Designing a minibinder against a DUF2188 domain-containing protein

This site posed the problem of covering mixed chemistry with one small fold. On the target, a DUF2188 domain-containing protein from Pseudonocardiaceae, greasy helical surfaces lie beside basic side chains and strands with polar backbones. A binder has to bury the grease without leaving polar groups unpartnered. All structures and binding outcomes here were computed, and none was tested by experiment.

Target sequence: MPHAPNKVIIEPITVNYTPDGPNWTITVTQGSKELKATEPGLIAARCRADQITEELEPDKHTRVVVHTLNGDPIEFTMAYLQARHGVSAAGLITQQRTNSPNYQY

Starting binder: MSKITEDLPEDLIDFIVNIALALQLKAKKKGLKLKRIEIKTPFSKIVIDDKGKGKFEVYYEPIKKLSPEEQKLIEKMIERVRKALEERLKQ

Predicted starting complex, target first:
Amino acid sequence: MPHAPNKVIIEPITVNYTPDGPNWTITVTQGSKELKATEPGLIAARCRADQITEELEPDKHTRVVVHTLNGDPIEFTMAYLQARHGVSAAGLITQQRTNSPNYQY
Amino acid sequence: MSKITEDLPEDLIDFIVNIALALQLKAKKKGLKLKRIEIKTPFSKIVIDDKGKGKFEVYYEPIKKLSPEEQKLIEKMIERVRKALEERLKQ
Repeated sequence: MPHAPNKVIIEPITVNYTPDGPNWTITVTQGSKELKATEPGLIAARCRADQITEELEPDKHTRVVVHTLNGDPIEFTMAYLQARHGVSAAGLITQQRTNSPNYQY
Repeated sequence: MSKITEDLPEDLIDFIVNIALALQLKAKKKGLKLKRIEIKTPFSKIVIDDKGKGKFEVYYEPIKKLSPEEQKLIEKMIERVRKALEERLKQ
């Protein structure tokens, strides 16, 4: 199989946030690439993540980024809404109805 | 000026897209199909239905009466969510 340059990078970028003492560590992954950074707050961590993801995939129309806190996107949303806007996240997110029978058909 | 009001709608769009993308991509890796995602925000319930063939239906159910301006913002928000999901979850 001839090796052709693959210039299409459509793999999703995942930014995972973990508490790290008084700081937040982000782990940014895309395919086999992994980068880490540490910031003093969740808002600063998100800003750093935006910078890193833009460098990894400059074209915003092809950039797919998901953010998770300890692997959970709902936990990230709750923490970020609280940090940024002071919004209580009680009852914020429900995940519903997987494995639809229509899928198999 | 009212930075919270302006920033909050954009942040909500970002969060809804983020949650839906993460859940859809996780399900796809497991060979599962997420037919419906319901996201309960402090202002409304957002429903995302996978209609198949790369199409989604996104709508909201207000939790409290919304002003005409808030209603217009949420309608703009759900349209942007639908477009983002259809664009980013293409095969």

The binder had 91 residues, and its first helix lay across target P73, I74, T77, Y80 and L81. Each mutant was compared with the template, the best design up to that point.

1. L34D and R36P changed a binder loop leucine that packed against target T98 and a first-strand arginine that grazed target R97. Predicted affinity fell, and neither change was kept. The pose shifted, and neither new residue held a steady contact. Proline lacks the backbone NH used in strand pairing and aspartate is a poor packing substitute for leucine, so either could have been responsible.

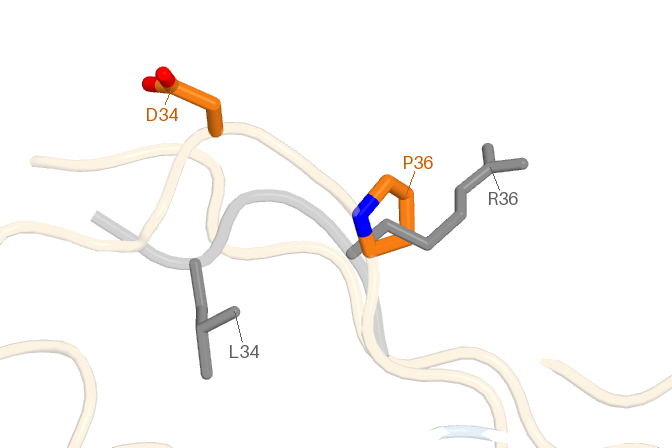
L34D and R36P, with the old binder laid onto the new pose and old side chains gray, new ones orange; target residues, blue in close-ups, are too distant to be drawn. Only one of the repeated predictions is pictured each time, with dashes for its possible hydrogen bonds; the text counts only contacts that most of the models share.

2. L21V and L23F replaced two first-helix leucines, which brushed target V64, V65 and V66 and target Q95, respectively. The pair was predicted to stabilize the complex and became the template. V21 packed on target V66, while F23 reached target P73, I74, T94, Q96 and Y105. Binder R36 gained a backbone hydrogen bond with target R97, though a few contacts elsewhere lapsed. The ring plausibly filled space between the target's helix and strand, but its contribution cannot be separated from the valine's.

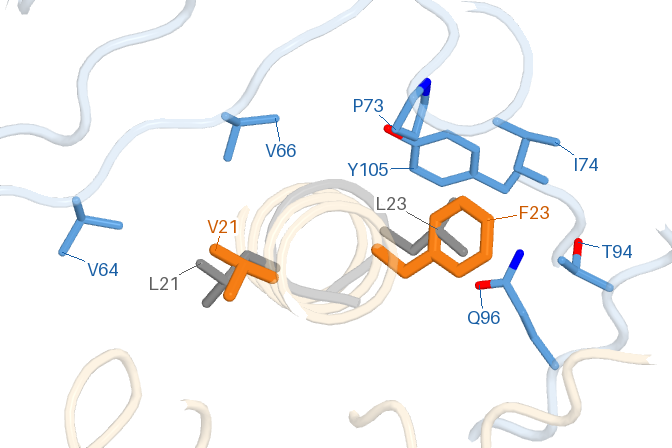
L23F and L21V with target V66, P73, I74, T94, Q96 and Y105.

3. R88K exchanged one basic residue for another in the binder's second helix, where arginine barely reached target V64. This came out ahead in the prediction and was carried forward. The lysine packed on V64 and hydrogen-bonded to the backbone of target R63, although the first helix lost some packing. Its slimmer tip probably fitted against that backbone more easily.

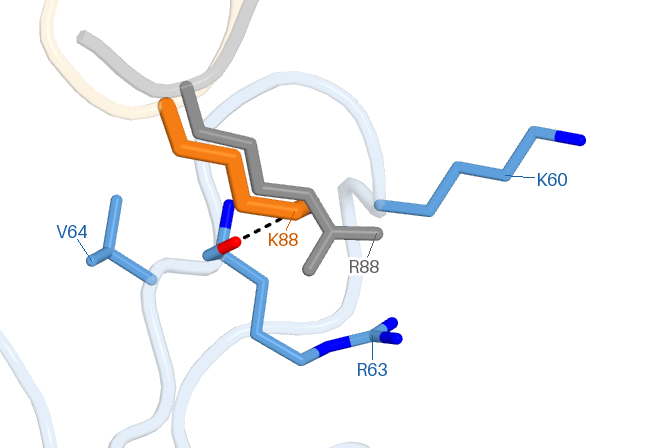
R88K with target K60, R63 and V64.

4. D7Y and K35G altered a binder loop aspartate, now only lightly touching target R84 and H85, and a strand lysine that skimmed target S100 and P101. Predicted binding was far weaker, and the template stayed. No reliable pose emerged. Removing an acid near R84 or loosening the strand with glycine could each have contributed.

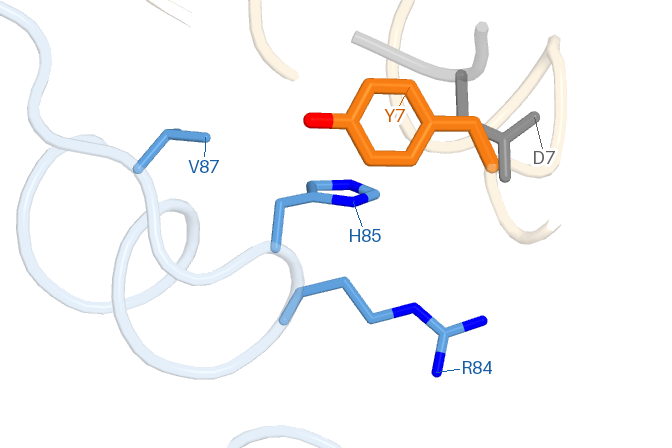
D7Y with target R84, H85 and V87.

5. K88Y replaced the lysine that bonded to the target R63 backbone and leaned on V64. The result was a large predicted loss, so lysine remained. Tyrosine still packed on V64, but the hydrogen bond vanished, as did the links from binder D11 to target R84 and binder E87 to target H61. Packing alone appeared insufficient here, and the rigid ring may have displaced the binder.

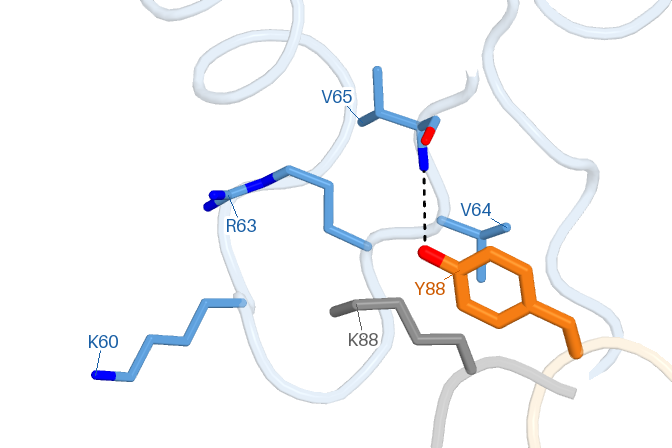
K88Y with target K60, R63, V64 and V65.

6. V21A trimmed a valine that, in this template, only brushed target V64 and V66. Predicted affinity fell steeply, and the mutant, which had no dependable pose, was dropped. Such light contacts hardly explain the effect, though leucine and valine may both have supplied bulk that alanine lacked.

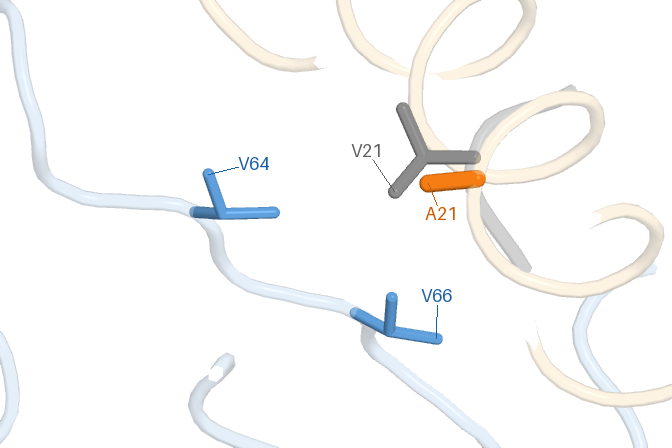
V21A overlaid on the template's pose, with target V64 and V66.

7. L8I swapped the binder loop leucine resting on target H85 for its isomer. This was predicted to destabilize the complex severely and was not kept. The binder could not be placed with confidence. With size and hydrophobicity unchanged, branching beside the backbone may have disturbed the loop.

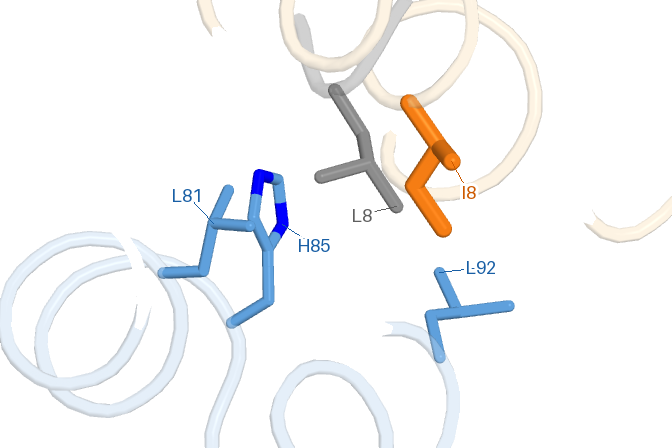
L8I with target L81, H85 and L92.

8. L8T and L12Q made polar both the leucine on target H85 and a first-helix leucine just touching target L81. The pair came out far behind in the prediction, without a trustworthy pose, and both leucines were retained. Threonine branches as isoleucine does, which would fit a shape requirement at position 8, but the loss of hydrophobic surface at either position could also have mattered.

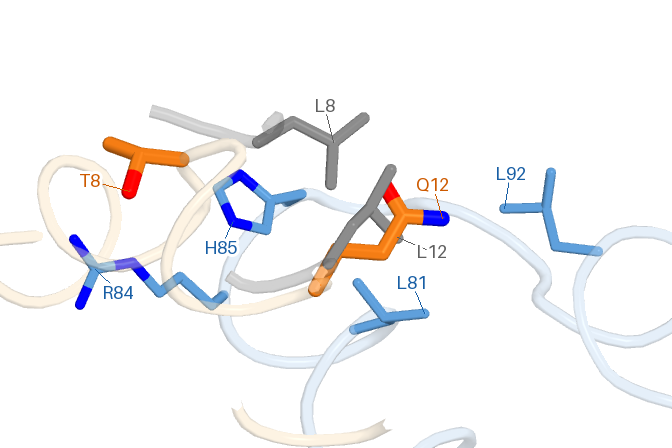
L8T and L12Q overlaid on the template's pose, with target L81, R84, H85 and L92.

9. I19K put a charge in the first helix, where isoleucine packed on target I74. Predicted binding was much weaker, and the change was rejected. No convincing pose remained, probably because burying an ammonium group against a hydrophobic surface strips away its water without compensation.

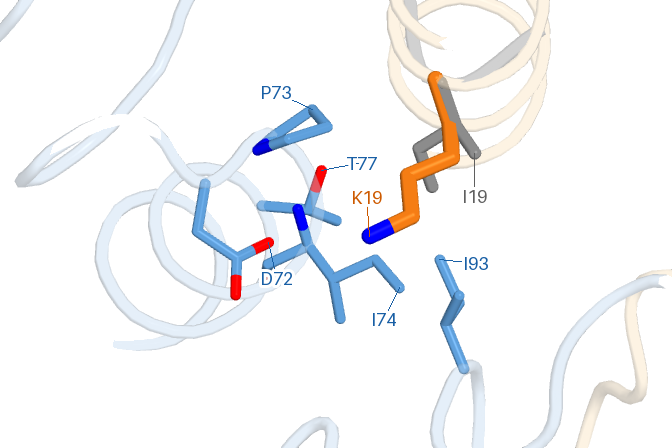
I19K overlaid on the template's pose, with target P73, I74, T77 and I93.

10. D7P changed only the aspartate at the fringe of target R84 and H85. A large predicted loss followed, leaving the template as it was. Proline made no lasting target contact. Both mutants lacking this aspartate fared badly, suggesting that its charge or its influence on the loop mattered more than its sparse contacts implied.

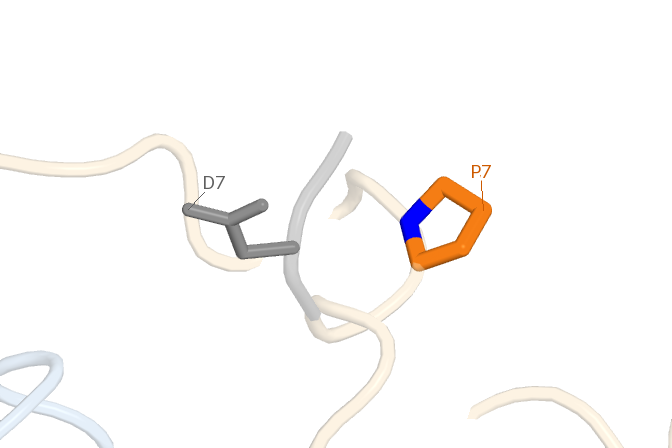
D7P with the old binder laid onto the new pose, and no target residue near enough to draw.

11. K33H and E87K changed a loop lysine with no steady target contact and a second-helix glutamate hydrogen-bonded to target H61. Predicted affinity fell, and the pair was set aside. H33 found no partner, while K87 kept the hydrogen bond and added packing on H61. The contacts do not explain the loss, although extra positive charge near target K60 and R63 might have been unfavorable.

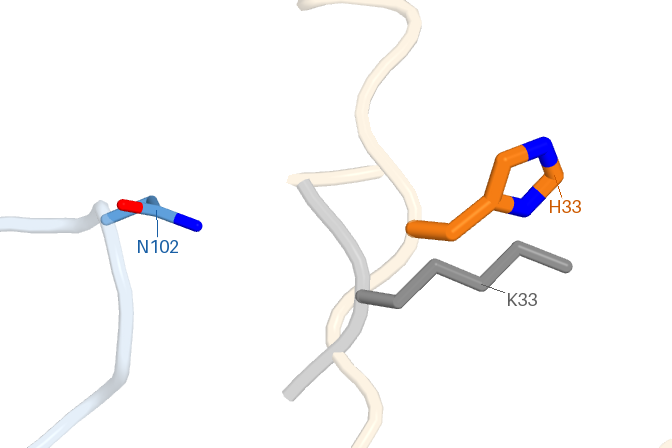
K33H with target N102.

12. F15G, R36E and L89F came together. Binder F15 had packed on target F76, T77, Y80 and L81, R36 was only grazing target R97, and L89 had no steady target contact. The combination gave a predicted gain and became the template. E36 paired its backbone with R97, packed against it and formed a salt bridge, while G15 barely reached T77 and F89 stayed off the interface. Elsewhere, binder D14 bridged to target R46, and binder F23 and K40 packed on target T94 and I93. Turning likely repulsion from R97 into attraction is an appealing explanation, but no change was isolated, and losing the ring may have either allowed a closer fit or been a cost that was outweighed.

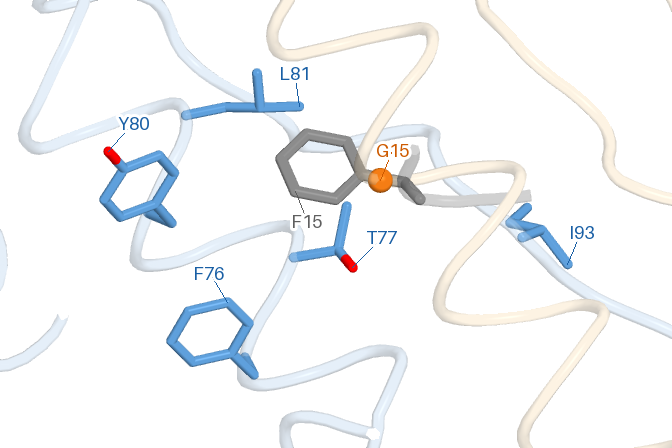
F15G with target F76, T77, Y80, L81 and I93.

13. E38V replaced a strand glutamate that paired its backbone with target Q95 and made a salt bridge to target R97. Predicted affinity dropped sharply, so glutamate stayed. The mutant had no credible pose. Since valine suits strands well, the missing charge was the likelier cause.

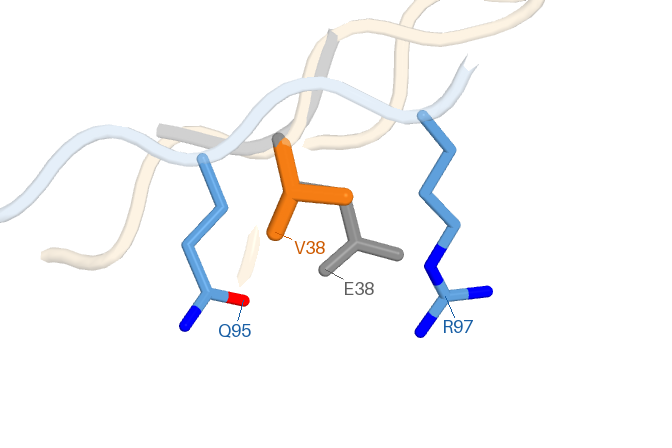
E38V overlaid on the template's pose, with target Q95 and R97.

14. K33F put a ring on the loop where lysine now skimmed target T98 and N99. It came out behind in the prediction and was discarded. The phenylalanine packed on target N102, but a small polar partner probably offered little reward for an otherwise exposed hydrophobic group.

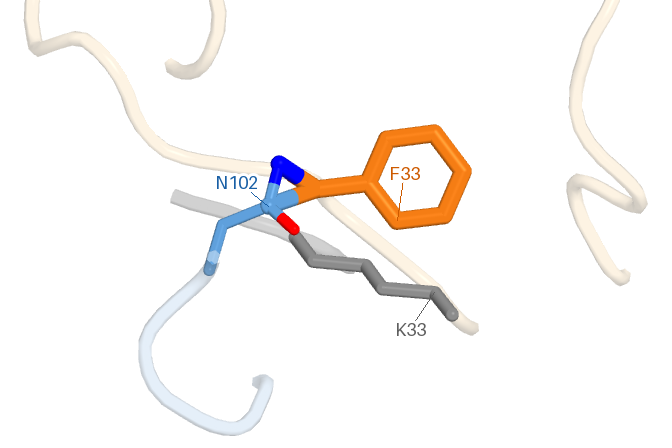
K33F with target N102.

15. L32I altered the neighboring loop leucine, which had no persistent target contact. Predicted binding was essentially unchanged, and the template was retained. Isoleucine packed on target S100 and Y103, and binder F23 also reached Y103. These contacts near the target's tail apparently added little.

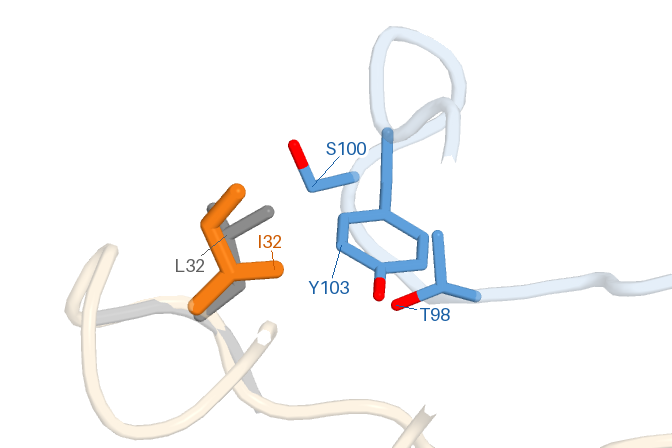
L32I with target T98, S100 and Y103.

16. K28R and K40R changed a first-helix lysine with no steady target contact and a strand lysine that packed on target I93 and paired with its backbone. The mutant was predicted to destabilize the complex and was not adopted. R40 made the same contacts and R28 had no steady partner, so the contacts leave this loss unexplained.

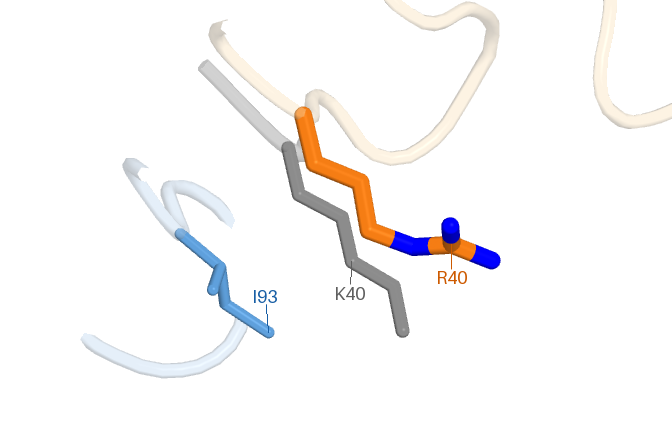
K40R with target I93.

The best design was mutant 12, carrying F15G, L21V, L23F, R36E, R88K and L89F. Its predicted binding was far stronger than the starting binder's, with a confidently modelled interface.

Final binder: MSKITEDLPEDLIDGIVNIAVAFQLKAKKKGLKLKEIEIKTPFSKIVIDDKGKGKFEVYYEPIKKLSPEEQKLIEKMIERVRKALEEKFKQ

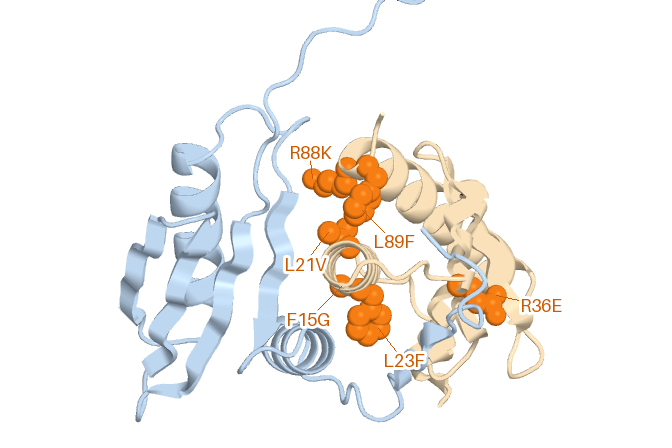
The final complex, with the target pale blue, the binder pale orange and side chains that differ from the start as orange spheres.

The predictions favored a binder with a hydrophobic helix face and an acidic pairing strand. On the helix, binder I19, A22 and F23 covered target V66, P73, I74, T77 and T94, and position 21 did better with valine than alanine. On the strand, binder K35, E36, E38 and K40 paired with the backbone of target I93, Q95 and R97, with both glutamates engaging the R97 side chain. Binder D11 and D14 met target R84 and R46, and hydrogen bonds linked binder N18, E87 and K88 to target H67, H61 and R63. Lysine suited position 88 better than arginine or tyrosine, and the early loop was best left with D7 and L8.

The predictions argued against a charge at position 19, loss of the acid at 38 and a ring at 33, and less directly against proline or glycine in the pairing strand. Extra contacts near the target's tail brought no predicted benefit on their own.